User: The binder covers a stretch of target surface made of an exposed helix, the loops on either side and a nearby strand. The target is a deazaflavin-dependent oxidoreductase of the nitroreductase family, from a Chloroflexota bacterium, and the binder is an 89-residue minibinder.

Target sequence: MTVKVPPRGTHGVPFPKFPSPLARLFSRLQARGFRRSRGGHTQGGVDAILLHTVGARSGEPRTALLGYITEMPDSWLVIASLAGAARNPGWLHNLAHDPQATIEFGDGRRVEVRAETLEGADLEAAWTRIAREAPEYKKYESKTDRPIPVIRLRKAAIPPR

Starting binder: MSLKEYLIIIFVNQFKFAVAQLQGESFYSDELQKKADEAIKEYKKKGKEIKTFDELVDFLNKVFGVTDEKQIKKIKEWLKEDYDEIFNQ

Here is the predicted structure of the unmutated complex.
Amino acid sequence: MTVKVPPRGTHGVPFPKFPSPLARLFSRLQARGFRRSRGGHTQGGVDAILLHTVGARSGEPRTALLGYITEMPDSWLVIASLAGAARNPGWLHNLAHDPQATIEFGDGRRVEVRAETLEGADLEAAWTRIAREAPEYKKYESKTDRPIPVIRLRKAAIPPR
Amino acid sequence: MSLKEYLIIIFVNQFKFAVAQLQGESFYSDELQKKADEAIKEYKKKGKEIKTFDELVDFLNKVFGVTDEKQIKKIKEWLKEDYDEIFNQ
Repeated sequence: MTVKVPPRGTHGVPFPKFPSPLARLFSRLQARGFRRSRGGHTQGGVDAILLHTVGARSGEPRTALLGYITEMPDSWLVIASLAGAARNPGWLHNLAHDPQATIEFGDGRRVEVRAETLEGADLEAAWTRIAREAPEYKKYESKTDRPIPVIRLRKAAIPPR
Repeated sequence: MSLKEYLIIIFVNQFKFAVAQLQGESFYSDELQKKADEAIKEYKKKGKEIKTFDELVDFLNKVFGVTDEKQIKKIKEWLKEDYDEIFNQ
């Protein structure tokens, strides 16, 4: 089970790419706002999480604010849409390098997870569910020719090294 | 994109998130995103006249249409640290 990064698309929504120090600053400030809200968004169909990953290049902690769908009690779906941009999000590259991550929910609960890219029938079923439960992500998919991965985050015990 | 342009984009997104929270709206609201885009465009025209946190918040409140004094106070309370980290590092 692995995380796969599809090829960059030839077109999509413009989305700024920040130099690394500014990206870290932005992530820190988004996390502050998320924690202040204590639950993320309720409008638009989905709740949000913070996803904590290991930076693929730096090896340092990285944080992304994402919408999610609960698949089953210990399994969640996140969508690598980057609002319809042609490039893949940084957290997807991080998970491809190291699929171990931490979810932080709005109430502060943290869950260690392992990521995998959905394929085949699982991917088809996921998009059917996403179109129903989180239609904003279907809108983003239509704005780019990049294949949009759907990532399953499954609860795992990650022993200390 | 210039450093100043990156920094205003970061702050405007934090401002948009604060407004969404105060008004019970989605962070991904199309209406709020349009206002954020307008704010960045107008900042490029007027930005050198905006020198302080209070001036920047006043400018953004006008673009986003925030007039409620309690909301304005909360925005300032929530975003002062963000401003300092973005512009006064």

Advisor: All structures and binding effects here are model predictions, and experiments might show otherwise. Substitutions are always in the binder, and each design builds on the baseline, the best so far.

User: Take W to E at position 78, E to Q at 81 and D to M at 82. W78 rests on target R36, both acids pair with target R32, and D82 also touches target L29. Is this predicted to outperform the baseline?

Advisor: No, it underperforms badly, with no reliable docked arrangement. Losing both negative partners of R32 may be responsible, though no substitution is isolated.

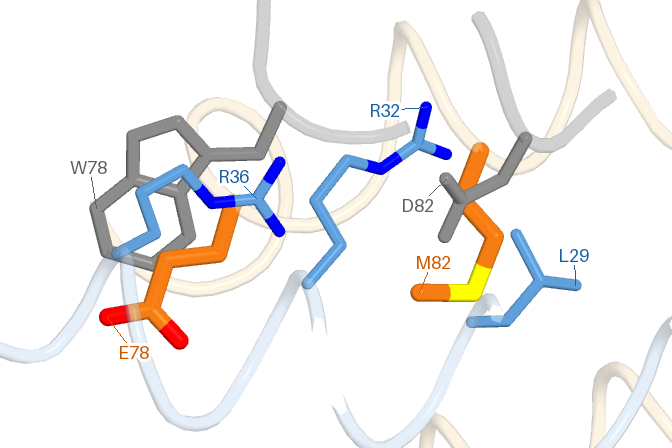
D to M at 82 and W to E at 78 near target L29, R32 and R36, with old side chains gray, new ones orange and target residues blue. In every panel, a dashed line is a polar contact in that particular model; the text goes by what most predictions agree on, which may be fewer bonds.

User: Do N to G at 13 and E to F at 85 bring a predicted affinity gain? N13 contacts target F26, and E85 forms salt bridges with target R28 and R32.

Advisor: No, predicted affinity falls sharply. G13 loses its contact, and F85 only grazes target L25 and R28. Glycine may also loosen the binder's first helix.

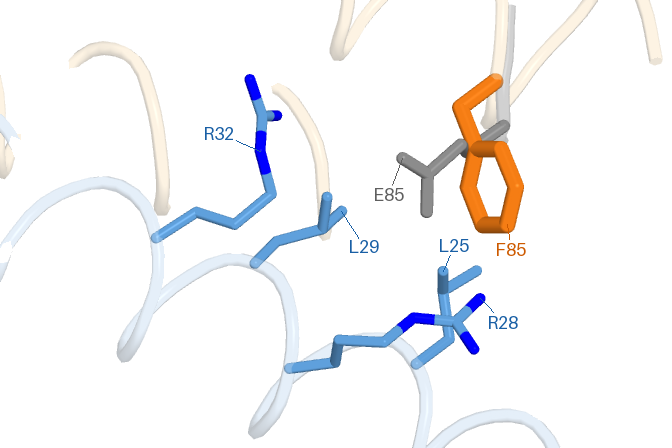
E to F at 85 near target L25, R28 and R32.

User: F17 lies against target G33 and F34, and I86 against target L29. Is poorer binding expected with F to V at 17 and I to Q at 86?

Advisor: Yes, weaker binding is predicted. Q86 still meets L29, but V17 holds no lasting contact, perhaps being too short, and binder Q21 loses its hydrogen bond to target R36.

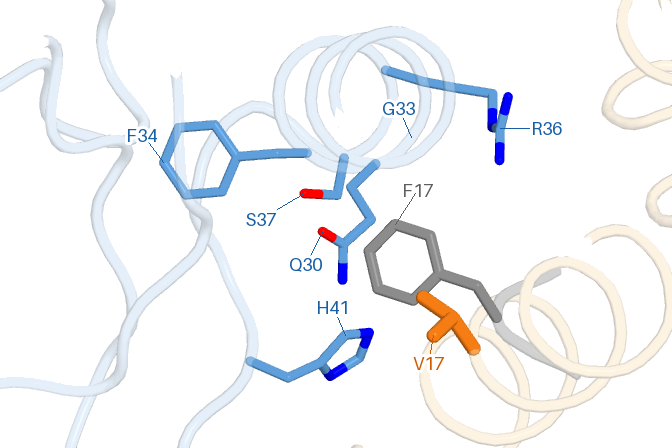
F to V at 17 near target G33 and F34.

User: Characterise the outcome of L to I at 3, F to Q at 17 and W to S at 78. The originals touch target L22, G33/F34 and R36, respectively.

Advisor: Predicted binding is essentially unchanged. I3 loses L22, Q17 keeps G33, and S78 makes a backbone hydrogen bond with R36. Neither large ring appears indispensable.

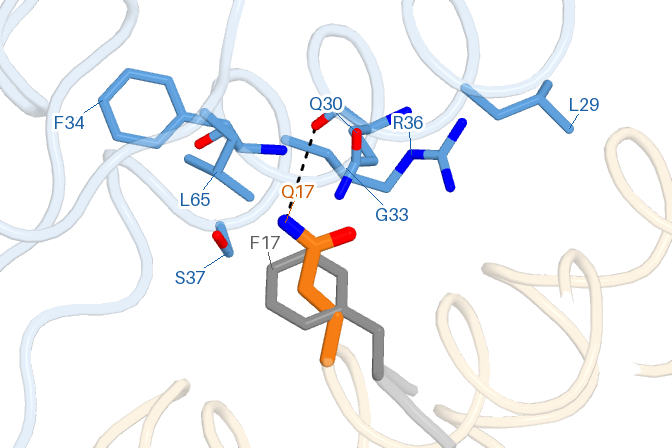
F to Q at 17 near target G33 and F34.

User: Is predicted binding weaker or stronger with F to Q at 17, S to A at 26 and W to L at 78? F17 and W78 sit as before; S26 skims target Q43, G44 and E136.

Advisor: Probably neither; the predictions are roughly equal. Q17 and A26 make only glancing contacts. L78 makes a backbone hydrogen bond with target R36, and binder E81 gains a salt bridge there, possibly offsetting the lost bond from binder Q21.

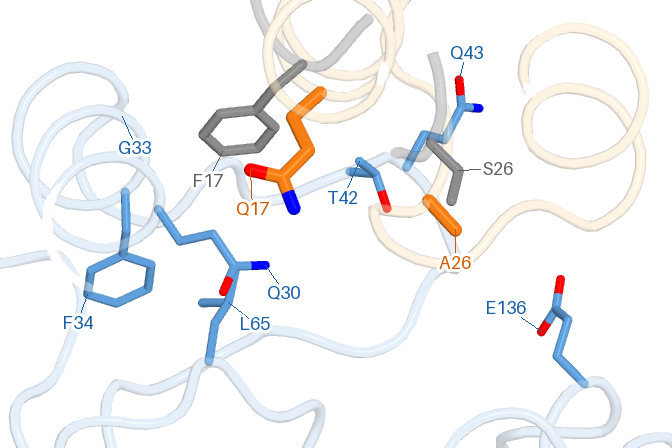
F to Q at 17 and S to A at 26 near target G33, F34 and T42.

User: Do L to E at 3, F to Q at 17 and V to L at 57 beat the baseline? L3 touches target L22, F17 target G33 and F34, and V57 nothing consistently.

Advisor: No, predicted performance is on par. E3 and Q17 just brush the target, and L57 stays clear. Positions 3 and 17 evidently tolerate polar residues.

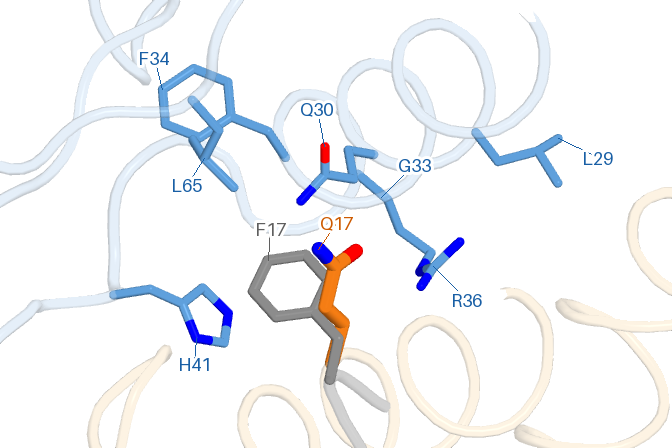
F to Q at 17 near target Q30, G33 and F34.

User: Do Y to V at 6, I to V at 10 and I to G at 86 raise predicted affinity? Y6 covers target F18, P19 and L22 and hydrogen-bonds to the target K17 backbone. I10 meets target F18 and F26, and I86 target L29.

Advisor: No, it drops steeply, and the binder finds no convincing placement. Shrinking three side chains probably leaves this hydrophobic surface poorly covered.

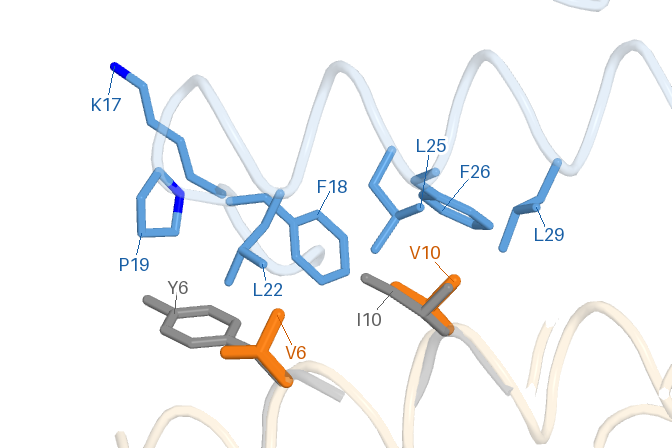
Y to V at 6 and I to V at 10, overlaid on the baseline pose near target F18, L22 and F26.

User: Is weaker binding expected from I to W at 10, G to H at 24 and F to Q at 27? I10 contacts target F18 and F26, G24 grazes target Q43, and F27 leans on target H41.

Advisor: Yes, much weaker binding is expected. W10 adds target L29, while H24 and Q27 contribute little. The binder shifts, and its I9, N13 and Q14 lose interactions, suggesting tryptophan may be too bulky here.

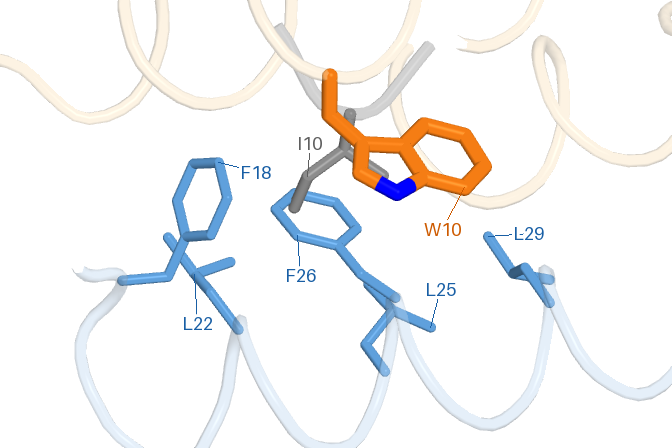
I to W at 10 near target F18, F26 and L29.

User: Characterise A to P at 18 with F to N at 27. A18 brushes target R36, and F27 contacts target H41.

Advisor: Predicted binding is severely impaired, with no dependable pose. Proline likely disrupts the first helix, and asparagine gives up hydrophobic packing.

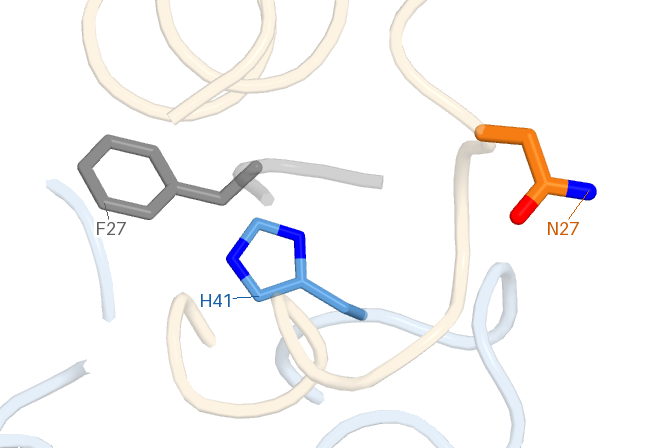
F to N at 27, overlaid on the baseline pose near target H41.

User: Is modelled binding weaker or stronger with Y to F at 6, F to M at 17 and E to R at 85? Y6 bonds to the target K17 backbone and covers F18, P19 and L22. F17 meets target G33 and F34, and E85 pairs with target R28 and R32.

Advisor: Stronger, the model predicts, so this becomes the baseline. F6 packs against all four residues without the hydrogen bond, and M17 lies on target Q30 and G33. R85 reaches target L29, although its charge sits near both arginines. Better packing may outweigh that repulsion, but the credit cannot be divided.

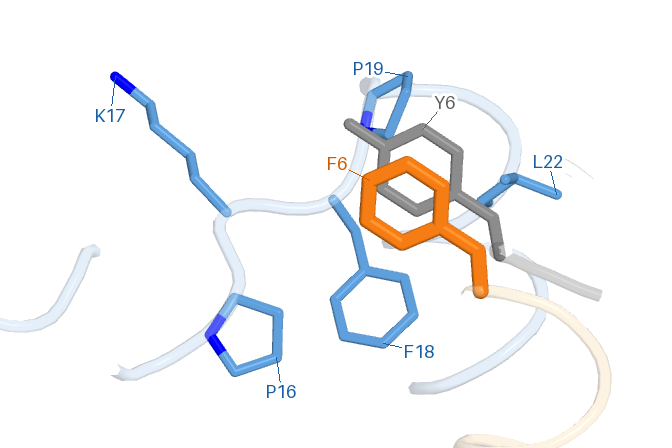
Y to F at 6 near target K17, F18, P19 and L22.

User: In this baseline, S26 grazes target V46 and F27 contacts target L65. Do S to D at 26 and F to I at 27 outperform it?

Advisor: No, they are predicted to be on par. D26 hydrogen-bonds to the target G45 backbone and I27 meets target H41, while binder Y28 loses target L66 and G67. The loop seems to trade comparable contacts.

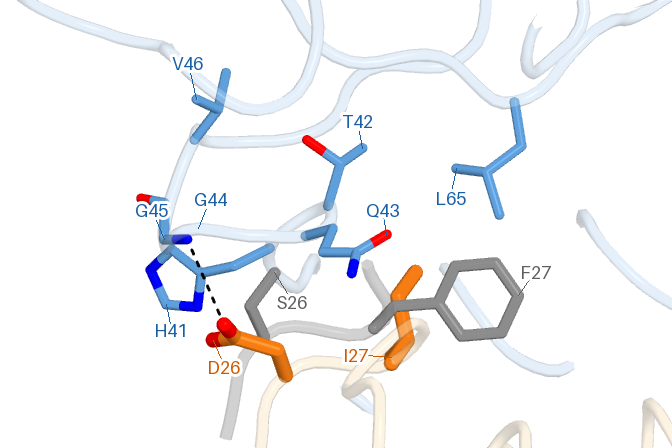
S to D at 26 and F to I at 27 near target H41, G45 and L65.

User: Is there a predicted affinity gain from F to L at 6, M to I at 17 and A to L at 18? F6 spans target K17, F18, P19 and L22, M17 touches target Q30 and G33, and A18 skims target R36.

Advisor: No, a large loss is predicted. L6 keeps only F18 and L22, I17 scarcely reaches the target, and L18 makes no stable contact. A broad ring at 6 and an unbranched chain at 17 may fit better.

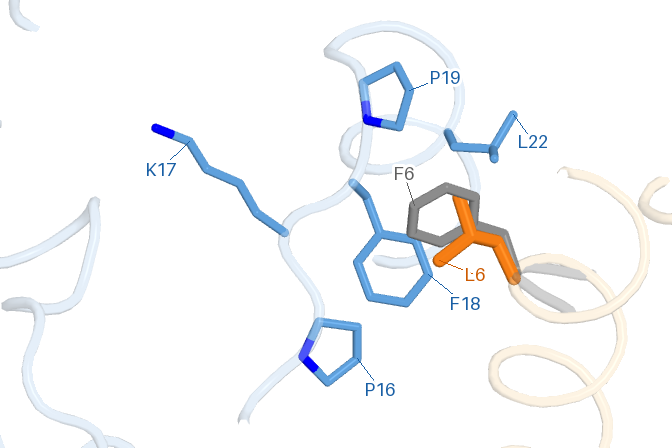
F to L at 6 near target F18, P19 and L22.

User: Would one expect poorer binding with Y to E at 28, D to R at 82 and I to V at 86? Y28 contacts target L66 and G67, hydrogen-bonding to the G67 backbone. D82 pairs with target R32 and, like I86, touches target L29.

Advisor: Yes, far poorer binding is predicted, and docking becomes uncertain. Reversing the charge opposite R32 is one plausible cause, and losing the tyrosine ring another.

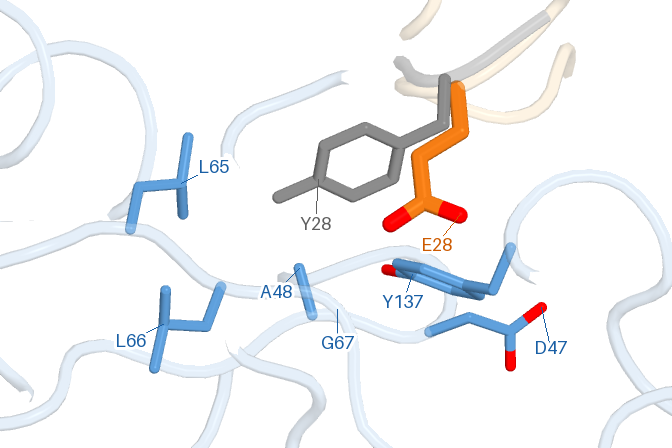
Y to E at 28, overlaid on the baseline pose near target L66 and G67.

User: Characterise D to E at 30 with D to G at 82. D30 lightly touches target E136 and K139; D82 engages target L29 and R32.

Advisor: Predicted binding is greatly impaired, without a trustworthy pose. The first substitution is conservative, so suspicion falls on glycine, which removes a salt bridge and may destabilise the last helix.

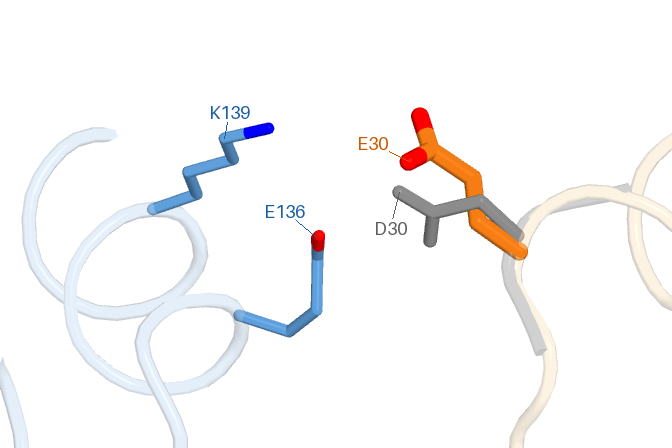
D to E at 30, overlaid on the baseline pose near target E136 and K139.

User: Is computed binding weaker or stronger with N to Q at 13, S to A at 26 and D to E at 82? The originals contact target F26, V46 (faintly) and L29/R32, respectively.

Advisor: Much weaker, according to the prediction, and no clear pose emerges. Every charge is preserved, so side-chain length may matter at 13 or 82.

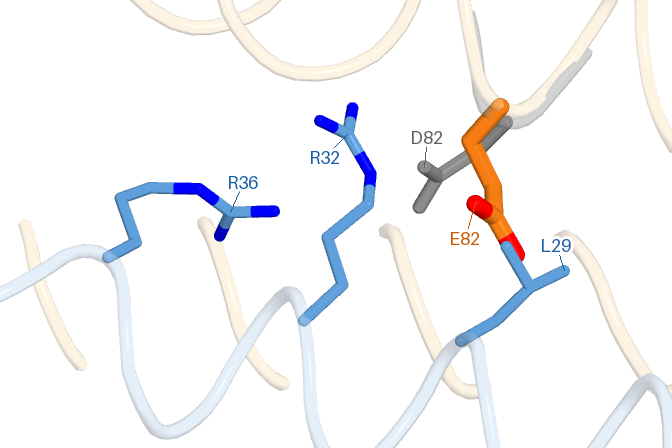
D to E at 82, overlaid on the baseline pose near target L29 and R32.

User: Do L to F at 3, F to V at 6 and D to M at 82 outperform the baseline? L3 touches target L22, F6 target K17, F18, P19 and L22, and D82 target L29 and R32.

Advisor: No, they are predicted to underperform heavily, with no settled placement. Losing either the ring at 6 or the aspartate at 82 could explain it.

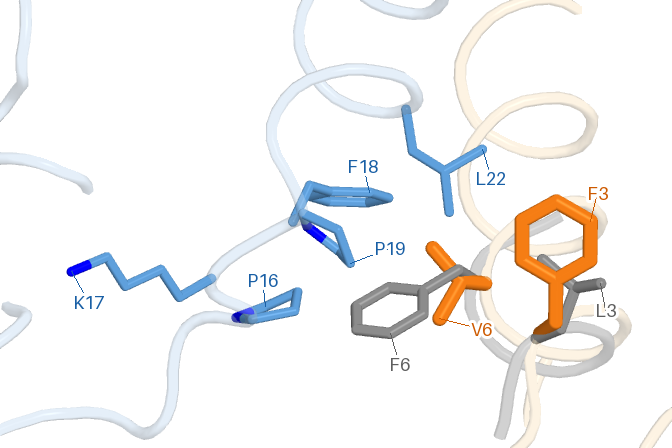
L to F at 3 and F to V at 6, overlaid on the baseline pose near target F18, P19 and L22.

User: Do K to Q at 4 and Q to L at 23 increase predicted affinity? Both sit in the first helix without regular target contact.

Advisor: Yes, predicted affinity improves, making this the baseline. Neither new residue engages the target, so direct contacts do not explain it. Elsewhere, binder M17 gains target L65, and binder F27 moves from L65 to target G39.

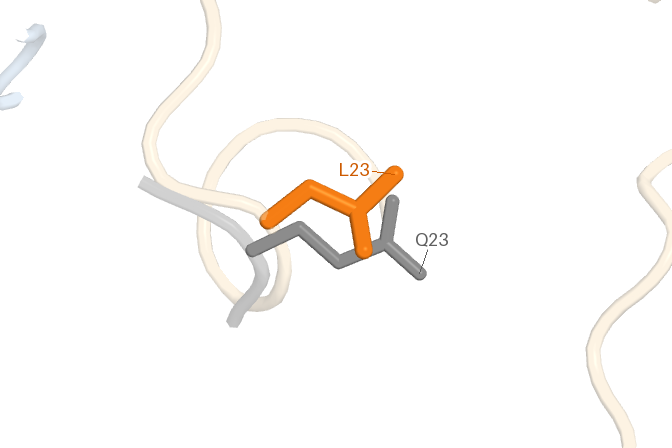
Q to L at 23, with no target residue close enough to show.

User: Is weaker binding predicted for Q to I at 21, Y to N at 28 and E to W at 81? Q21 hydrogen-bonds to target R36 and touches S37. Y28 contacts target D47, L66 and G67, and E81 pairs with target R32.

Advisor: Yes, weaker binding is expected. I21 keeps only S37, N28 moves to target Q43 and G44, and W81 lies on target L29 and R32. The new packing apparently cannot replace the lost hydrogen bonds and salt bridge.

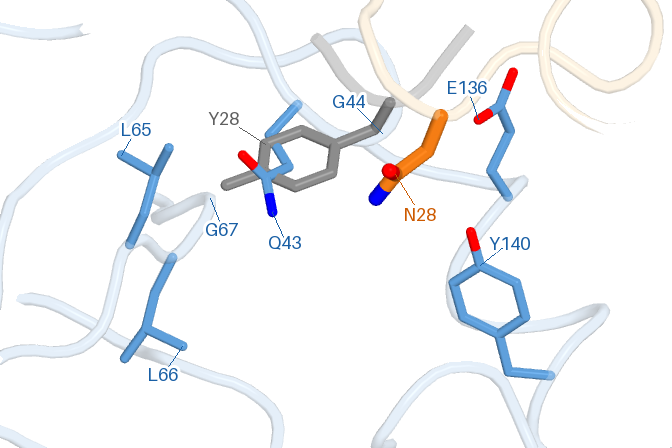
Y to N at 28 near target Q43, G44, L66 and G67.

User: Which design is best overall, and what does this target want?

Advisor: The best predicted binder carries K to Q at 4, Y to F at 6, F to M at 17, Q to L at 23 and E to R at 85.

Final sequence: MSLQEFLIIIFVNQFKMAVAQLLGESFYSDELQKKADEAIKEYKKKGKEIKTFDELVDFLNKVFGVTDEKQIKKIKEWLKEDYDRIFNQ

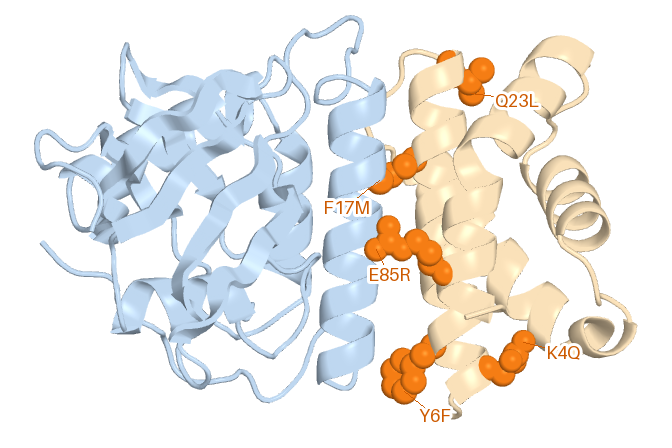
The final complex, target pale blue and binder pale orange, with side chains that differ from the start as orange spheres.

Because substitutions always come in groups, individual preferences are inferences. The predictions favor an aromatic ring at binder position 6 over target F18, P19 and L22, with binder I10 and N13 against target F26. They favor binder D82 and E81 opposite target R32, and binder Q14 and I86 on target L29. Every design replacing D82 loses its pose, even with glutamate.

In the binder's loop, they favor a hydrophobic residue at 27 and tyrosine at 28, by target L66 and G67. Position 17 accepts methionine, phenylalanine or glutamine, while 3, 26 and 78 are fairly forgiving. They disfavor smaller side chains at 6, tryptophan at 10, valine or isoleucine at 17, and glycine or proline introduced into the contacting helices.